# Editing a nanobody against Arabidopsis MIRO3

The starting nanobody sat across a helix of Mitochondrial Rho GTPase 3 (MIRO3) from Arabidopsis thaliana, with CDR3 reaching into an adjacent hydrophobic pocket.

Target: RKVVQCFVFGPKNAGKSALLNQFIGRSYDDDSNNNNGSTDEHYAVNMVKEPGVISDTDKTLVLKEVRIKDDGFMLSKEALAACDVAIFIYDSSDEYSWNRAVDMLAEVATIAKDSGYVFPCLMVAAKTDLDPFPVAIQESTRVTQDIGIDAPIPISSKLGDVSNLFRKILTAAEN

Starting design: QLQLQESGPGLVKPSETLSLTCTVSGGSISSGSYYWGWIRQPPGKGLEWIGHIWYSGRTYYNPSLKSRVTISVDTSKNQFSLKLSSVTAADTAVYYCARETIFNDYFDYRGQGTLVTVSS

This is the structural model for those sequences.
């Protein structure tokens, strides 16, 4: 498989757009005229070197931020058919952001189960340069253990931190 | 077609509890894809989010109101409700119930609204 489709979920202001811009190496603000005023979906596409492989056949990773215009959007089983990995980004300093991301994960998992789709889910803790909300470690540990997924993957503005996330996405998609 | 209808008293005395019910028709409140919420608009002011509830019972409240707000859901009646305790004249407003997808902060359906006046 040469192309990995990663769906990016998370509440408003959690860092979804910033992640996509970091993935392609440009500022979100610098891209202002390409998608002026409105986007239904936001894509970022780049090549990612597979761990332990020295090859010209790097994998293509597509990060897809699902956005809804003013008329709303229902996540459907048809939309999830293309998903290889789902990530759920939250602002680590904001308990509301965390709780919203957990709700999104639970609903996506329900839709996927009802549709017969199986794909890994990853939690992503954004803005780790800020103080975490009270009980963040306790809550994230409890929820991820109960669900049976890995602890949230931290990200920051550093390029290396973002590269680690992309490797984890590719590794998850292979299993 | 989905419709939301507010009901409840239009006049509430200071220090008492404002209580409203939203009845949902043309759709199910038990969907995990939606939050069911309350917003209000005081006279001459902008909209203020009060809070919302997921069909499971998980609630989210505006921090400025959290100590006085209870939102609940009754899936068997396809209804959700608002209780706002210890009201003052500042709580006079048009109250709307609304549906919001869990995947963004967008209300796609809203009731017509009901005016609640807090007065002696």
């Amino acid at each position: 498989r040469k192309v990995v489709q990663c769906f990016v979920f998370g509440p408003k202001n959690a860092g979804k757009s910033a992640l996509l811009n970091q993935f392609i190496g440009r500022s979100y603000d610098d891209d202002s005229n390409n998608n002026n005023g409105s986007t239904d979906e936001h894509y970022a596409v780049n090549m990612v070197k597979e761990p332990g492989v020295i090859s010209d056949t790097d994998k293509t990773l597509v990060l897809k931020e699902v956005r809804i215009k003013d008329d709303g959007f229902m996540l459907s089983k048809e939309a999830l058919a293309a998903c290889d990995v789902a990530i759920f980004i939250y602002d680590s300093s904001d308990e509301y952001s965390w709780n919203r991301a957990v709700d999104m994960l639970a609903e996506v998992a329900t839709i996927a189960k009802d549709s017969g789709y199986v794909f890994p889910c990853l939690m992503v803790a954004a803005k780790t340069d800020l103080d975490p909300f009270p009980v963040a470690i306790q809550e994230s540990t409890r929820v991820t253990q109960d669900i049976g997924i890995d602890a949230p993957i931290p990200i920051s503005s550093k390029l290396g931190d973002v590269s680690n996330l992309f490797r984890k996405i590719l590794t998850a998609a292979e299993n | 077609q989905l419709q939301l209808q507010e009901s409840g008293p239009g006049l509430v005395k200071p220090s008492e509890t404002l209580s409203l019910t939203c009845t949902v028709s043309g759709g199910s409140i038990s969907s995990g894809s939606y939050y069911w919420g309350w917003i209000r608009q005081p006279p001459g002011k902008g909209l203020e989010w009060i809070g919302h509830i997921w069909y499971s019972g998980r609630t989210y409240y505006n921090p400025s109101l959290k100590s006085r707000v209870t939102i609940s859901v009754d899936t068997s009646k396809n209804q959700f409700s608002l209780k706002l305790s210890s009201v003052t004249a500042a709580d006079t407003a048009v109250y709307y119930c609304a549906r919001e997808t869990i995947f963004n902060d967008y209300f796609d359906y809203r009731g017509q609204g009901t005016l609640v006046t807090v007065s002696s």

Every structure and outcome here was computed, with nothing measured experimentally. Numbering is sequential along each chain and follows no antibody scheme.

Binder F103 occupied the pocket, formed by target F9, L75, M104, E107 and V108. Along the helix, binder Y35, W54, R58 and Y60 surrounded target D103, while binder Y35, I102 and D105 held target R100. Each design was made from, and compared with, the best so far, called the reference.

## Y35D, W54H and I102D

Binder Y35 had hydrogen-bonded to target R100 and D103, W54 had leaned on target D103, and I102 had contacted target R100 and E107. The predicted loss was large. No reliable pose emerged, perhaps because two new carboxylates faced an already acidic stretch of helix.

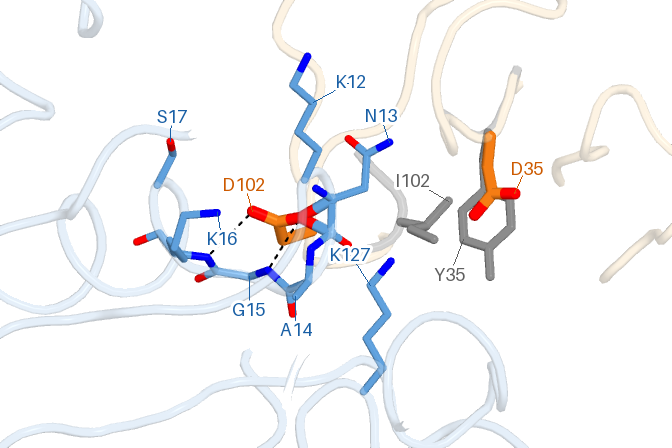
I102D and Y35D near target K12–S17 and K127, with the old binder overlaid on the new pose (old side chains gray, new orange, target blue). Dashes in these pictures mark polar contacts in a single prediction; some don't hold up in repeat predictions, and the text doesn't count them.

## Y106W and Y109S

Binder Y106 had lain along target D70–G72, hydrogen-bonding to the backbone, while Y109 had no stable contact. The prediction was a probable loss. W106 only grazed target I68, possibly because tryptophan lacks the hydroxyl suited to that bond.

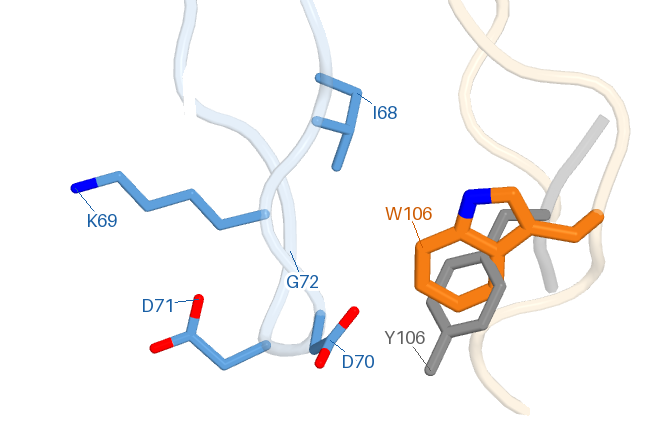
Y106W beside target I68–G72.

## G37S, S67N and N104D

Of these, only N104 had a steady partner, target I68. A slight predicted gain made this the reference. D104 kept that contact and added a backbone hydrogen bond to target R100, which also gained a salt bridge to binder E100 but lost its bond to Y35. This rearrangement may have helped.

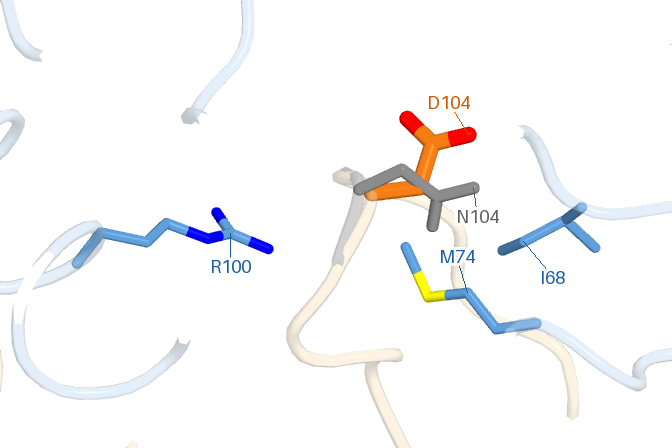
N104D with target I68, M74 and R100.

## S33N, W54H, T101E and D104E

Binder S33 had hydrogen-bonded to target E107, W54 had covered target D103, and T101 and D104 had contacted target I68 and R100. A predicted loss followed. N33 and E101 now met target M74, and H54 only brushed target E107, suggesting a looser hold on the helix.

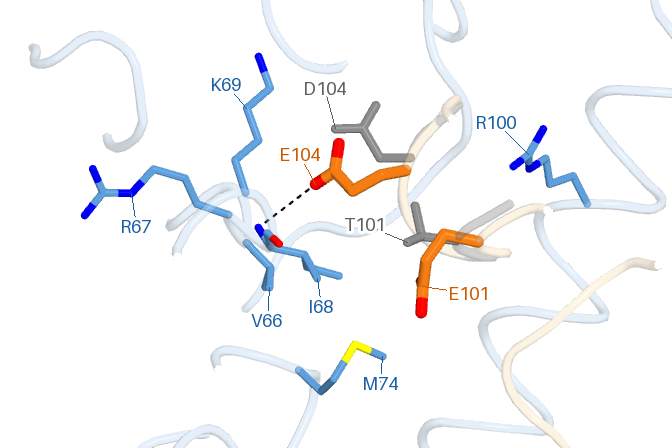
D104E and T101E with target V66–K69, M74 and R100.

## S37G, N67S and D105E

Two non-contacting positions reverted, and D105, which had skimmed target K12 and R100, was lengthened. The prediction hardly moved. E105 reached target P11, the K12 backbone and R100, but binder T101 and D104 lost their backbone bonds to that arginine, perhaps cancelling any benefit.

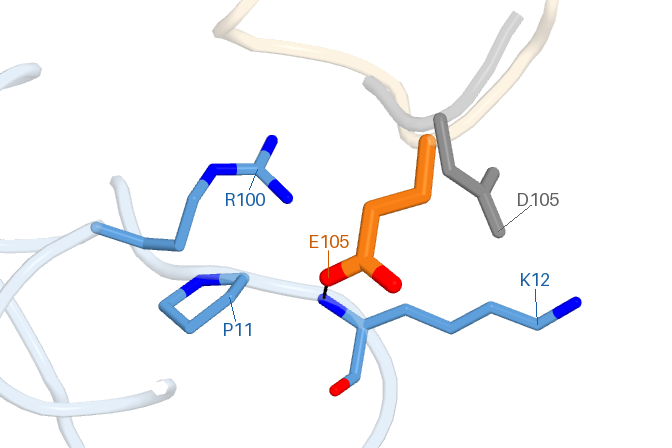
D105E with target P11, K12 and R100.

## Y55H

Binder Y55, in CDR2, had no lasting target contact. Predicted binding stayed level. Histidine found no partner either, consistent with a position outside this interface.

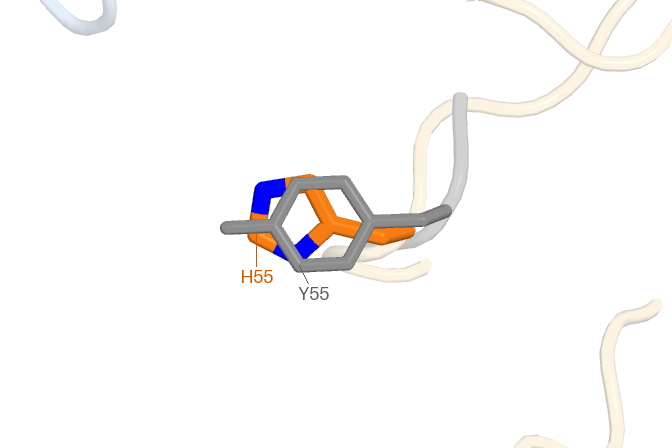
Y55H, with no target residue close enough to draw.

## R99K, T101R, F103W, D105E and Y109S

Binder F103 had filled the pocket, T101 had contacted target I68 and R100, and D105 had skimmed target K12 and R100. R99 and Y109 had no steady partners. This was a predicted gain and became the reference. W103 kept the pocket contacts, R101 kept the backbone bond to target R100, and E105 bonded to the target K12 backbone. That extra reach may have contributed, though no edit was isolated.

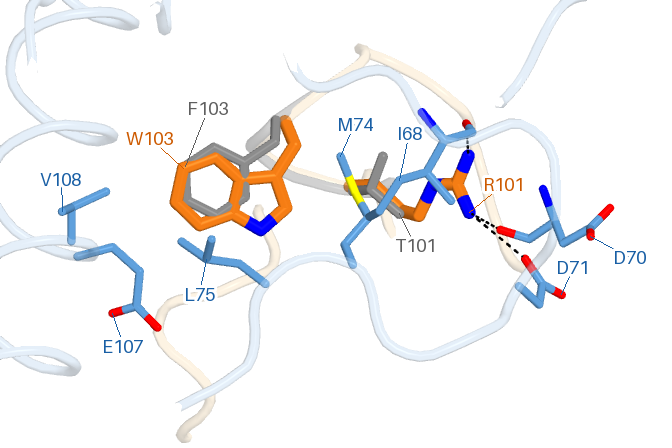
F103W and T101R with target I68, D70, D71, M74, L75, E107 and V108.

## K99R, W103F and D104L

Binder W103 had occupied the pocket, D104 had grazed target K12 and I68, and K99 had no partner. The result was a predicted loss. F103 met the same pocket residues, and L104 rested on target I68. Removing the carboxylate may have cost more than leucine's packing returned.

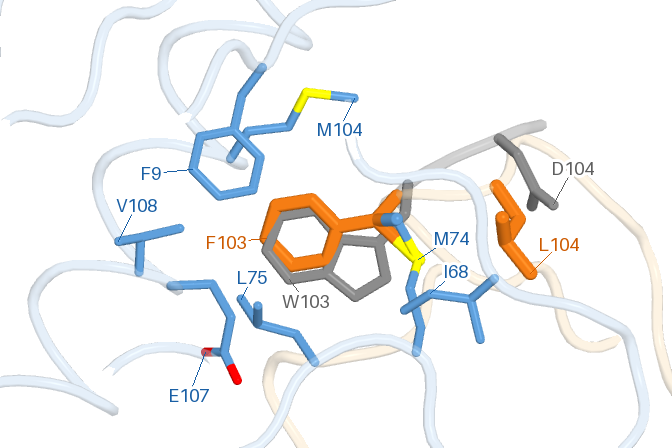
W103F and D104L with target F9, I68, M74, L75, M104, E107 and V108.

## I102M, W103F and D104E

Binder I102 had lain on target D103 and M104, beside W103 in the pocket and the loosely engaged D104. The edits brought a predicted gain and were carried forward. M102 and F103 kept their predecessors' partners, E104 settled against target I68, and E105 reached target P11. Flexible, unbranched methionine may fit the helix surface better.

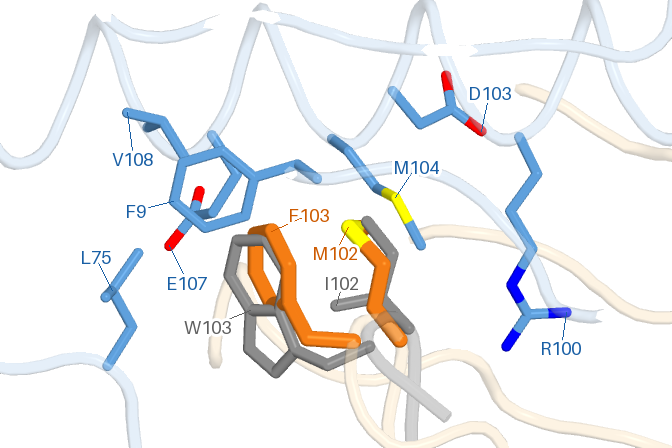
W103F and I102M with target F9, L75, R100, D103, M104, E107 and V108.

## Y34F and Y106E

Binder Y34 had touched target M74, while Y106 by now had no stable contact. Neither gain nor loss was predicted. E106 formed a salt bridge with target K69, perhaps offset by F34 disengaging and E105 losing its bridge to target R100.

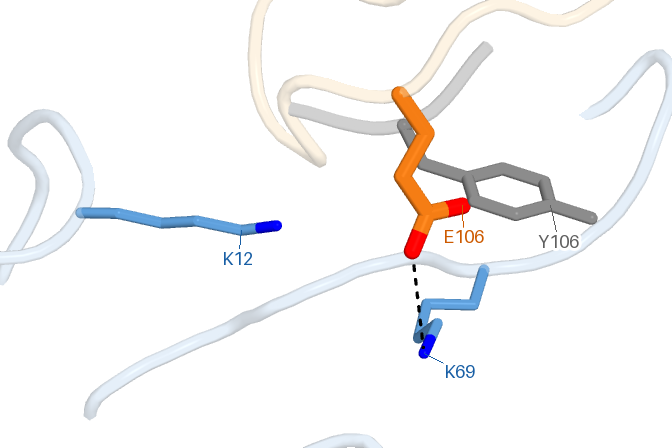
Y106E with target K12 and K69.

## K99R, M102I and E104M

Binder M102 had contacted target R100, D103 and M104, E104 had touched target I68, and K99 had no partner. A large predicted loss resulted. The contacts were unchanged and do not explain it, although, as with D104L, a hydrophobic residue had replaced an acid.

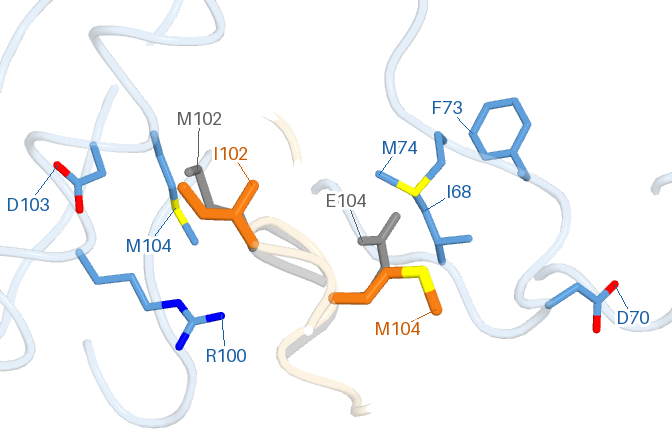
E104M and M102I with target I68, D70, F73, M74, R100, D103 and M104.

## Y106E

The unengaged binder Y106 was now replaced alone. This gave a slight predicted gain and a new reference. E106 only brushed target K12, and E105 again lost its bridge to target R100. Longer-range attraction to nearby target lysines could account for the benefit.

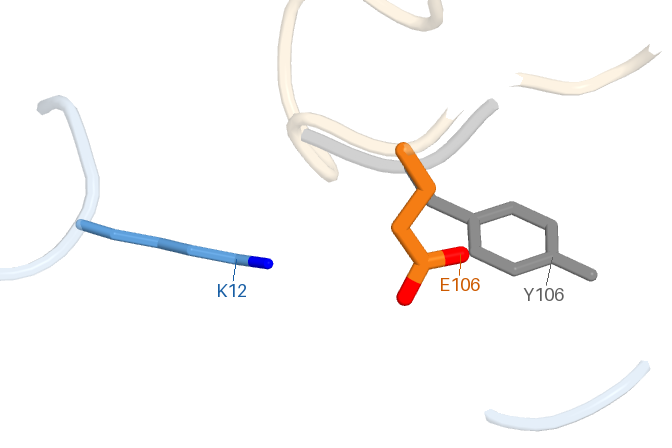
Y106E near target K12.

## K99R

Binder K99, at the base of CDR3, had made no steady target contact. The prediction was essentially unchanged, and lysine stayed. Arginine made none either, so the two basic residues appeared interchangeable here.

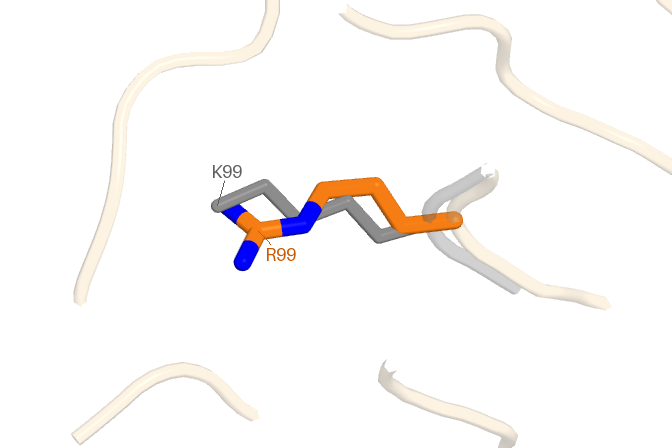
K99R, with no target residue within drawing range.

## Y34H, K99R and M102I

Of these, only M102 was engaged in the reference, touching target R100, D103, M104 and E107. There was a slight predicted loss. I102 kept just the backbone bond to target R100, and binder S33 released target E107. With K99R neutral alone, the other two edits were the likelier causes.

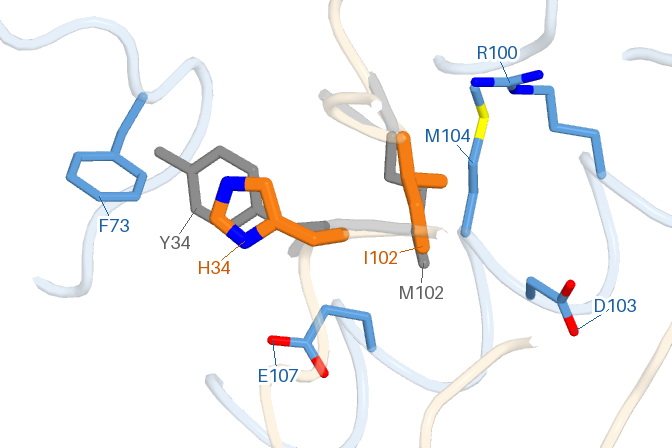
M102I and Y34H with target F73, R100, D103, M104 and E107.

## K99R, M102I and F103Y

Binder M102 had lain along the helix and F103 in the pocket, with K99 unengaged. The design suffered a large predicted loss. I102 packed less widely, and Y103 exchanged target E107 for I68. The previous design shared two edits and lost little, which points to the cost of putting a hydroxyl in a greasy pocket.

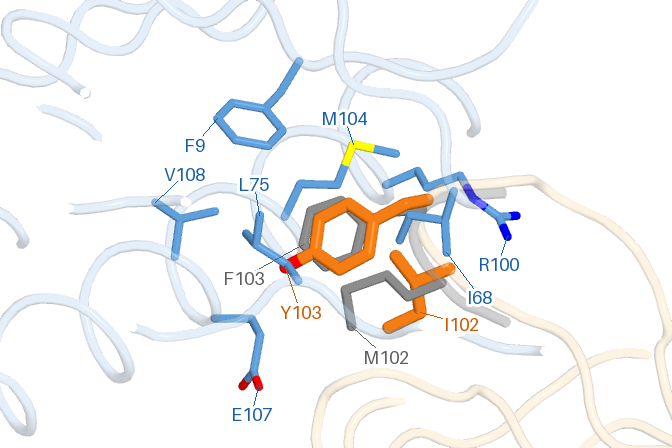
F103Y and M102I with target F9, I68, L75, R100, M104, E107 and V108.

## E105D

Binder E105 had spanned target P11, K12 and R100. Shortening it produced a predicted loss. D105 kept the bond to the target K12 backbone and even formed a salt bridge with target R100, but no longer reached P11. In this setting, reach seemed to matter more than another ion pair.

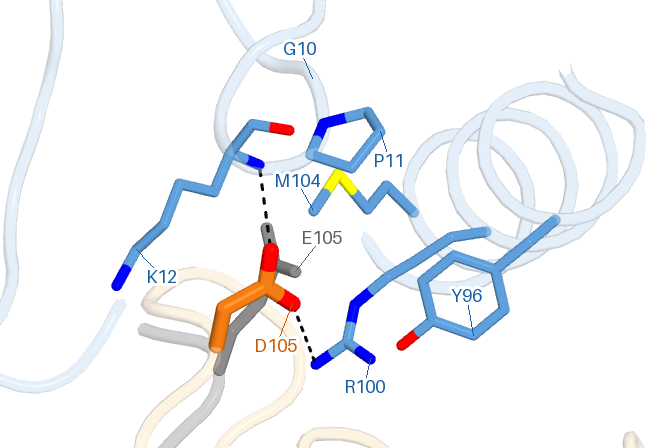
E105D with target G10–K12, Y96, R100 and M104.

## S33V, R101T and E105Y

Binder S33, R101 and E105 had hydrogen-bonded to target E107, R100 and K12, respectively. The outcome was a predicted loss. In a shifted pose, T101 kept its backbone bond, V33 made only glancing contacts, and Y105 packed without bonding to target K12. Losing two polar anchors was a plausible cause.

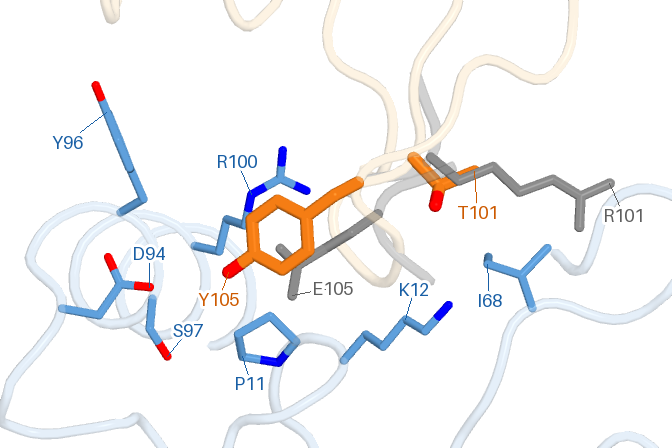
E105Y and R101T near target P11, K12, I68, Y96 and R100, with the old binder overlaid on the new pose.

## The resulting design

The best design came from the lone Y106E edit and showed a large predicted gain over the start, with a confidently modelled interface. It carried G37S, S67N, R99K, T101R, I102M, N104E, D105E, Y106E and Y109S.

Final design: QLQLQESGPGLVKPSETLSLTCTVSGGSISSGSYYWSWIRQPPGKGLEWIGHIWYSGRTYYNPSLKNRVTISVDTSKNQFSLKLSSVTAADTAVYYCAKERMFEEEFDSRGQGTLVTVSS

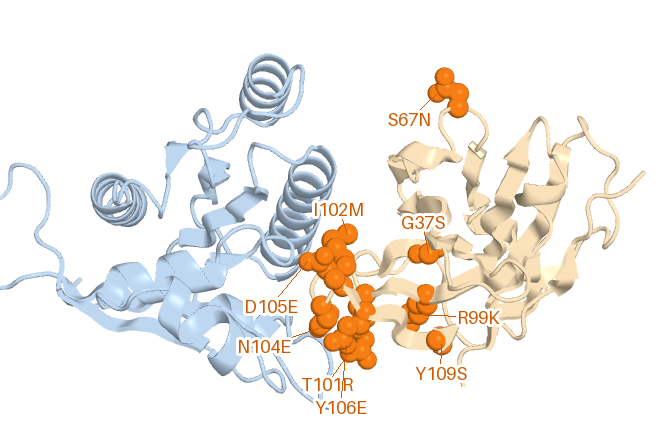
The final complex, with the target pale blue, the binder pale orange and side chains that differ from the start as orange spheres.

## What MIRO3 wants from a binder

The predictions favor a hydrophobic aromatic at binder position 103: phenylalanine, with tryptophan also accommodated. Around it they favor methionine at 102, an acid at 104, glutamate at 105 to reach target P11 and K12 and, slightly, glutamate at 106. The preferences at 102 and 104 rest on combined edits.

On the helix, the favored arrangement holds target R100 with binder E100 and the backbone of 101 and 102. Binder Y35, W54 and R58 engage target D103, S33 bonds to target E107, and W49, H52 and Y60 pack around target Y96.

The predictions argue against aspartate at binder 105 and, from combined edits, against tyrosine at 103, hydrophobic residues at 104, giving up serine at 33, and acids at 35 and 102, where they would face the target's own carboxylates.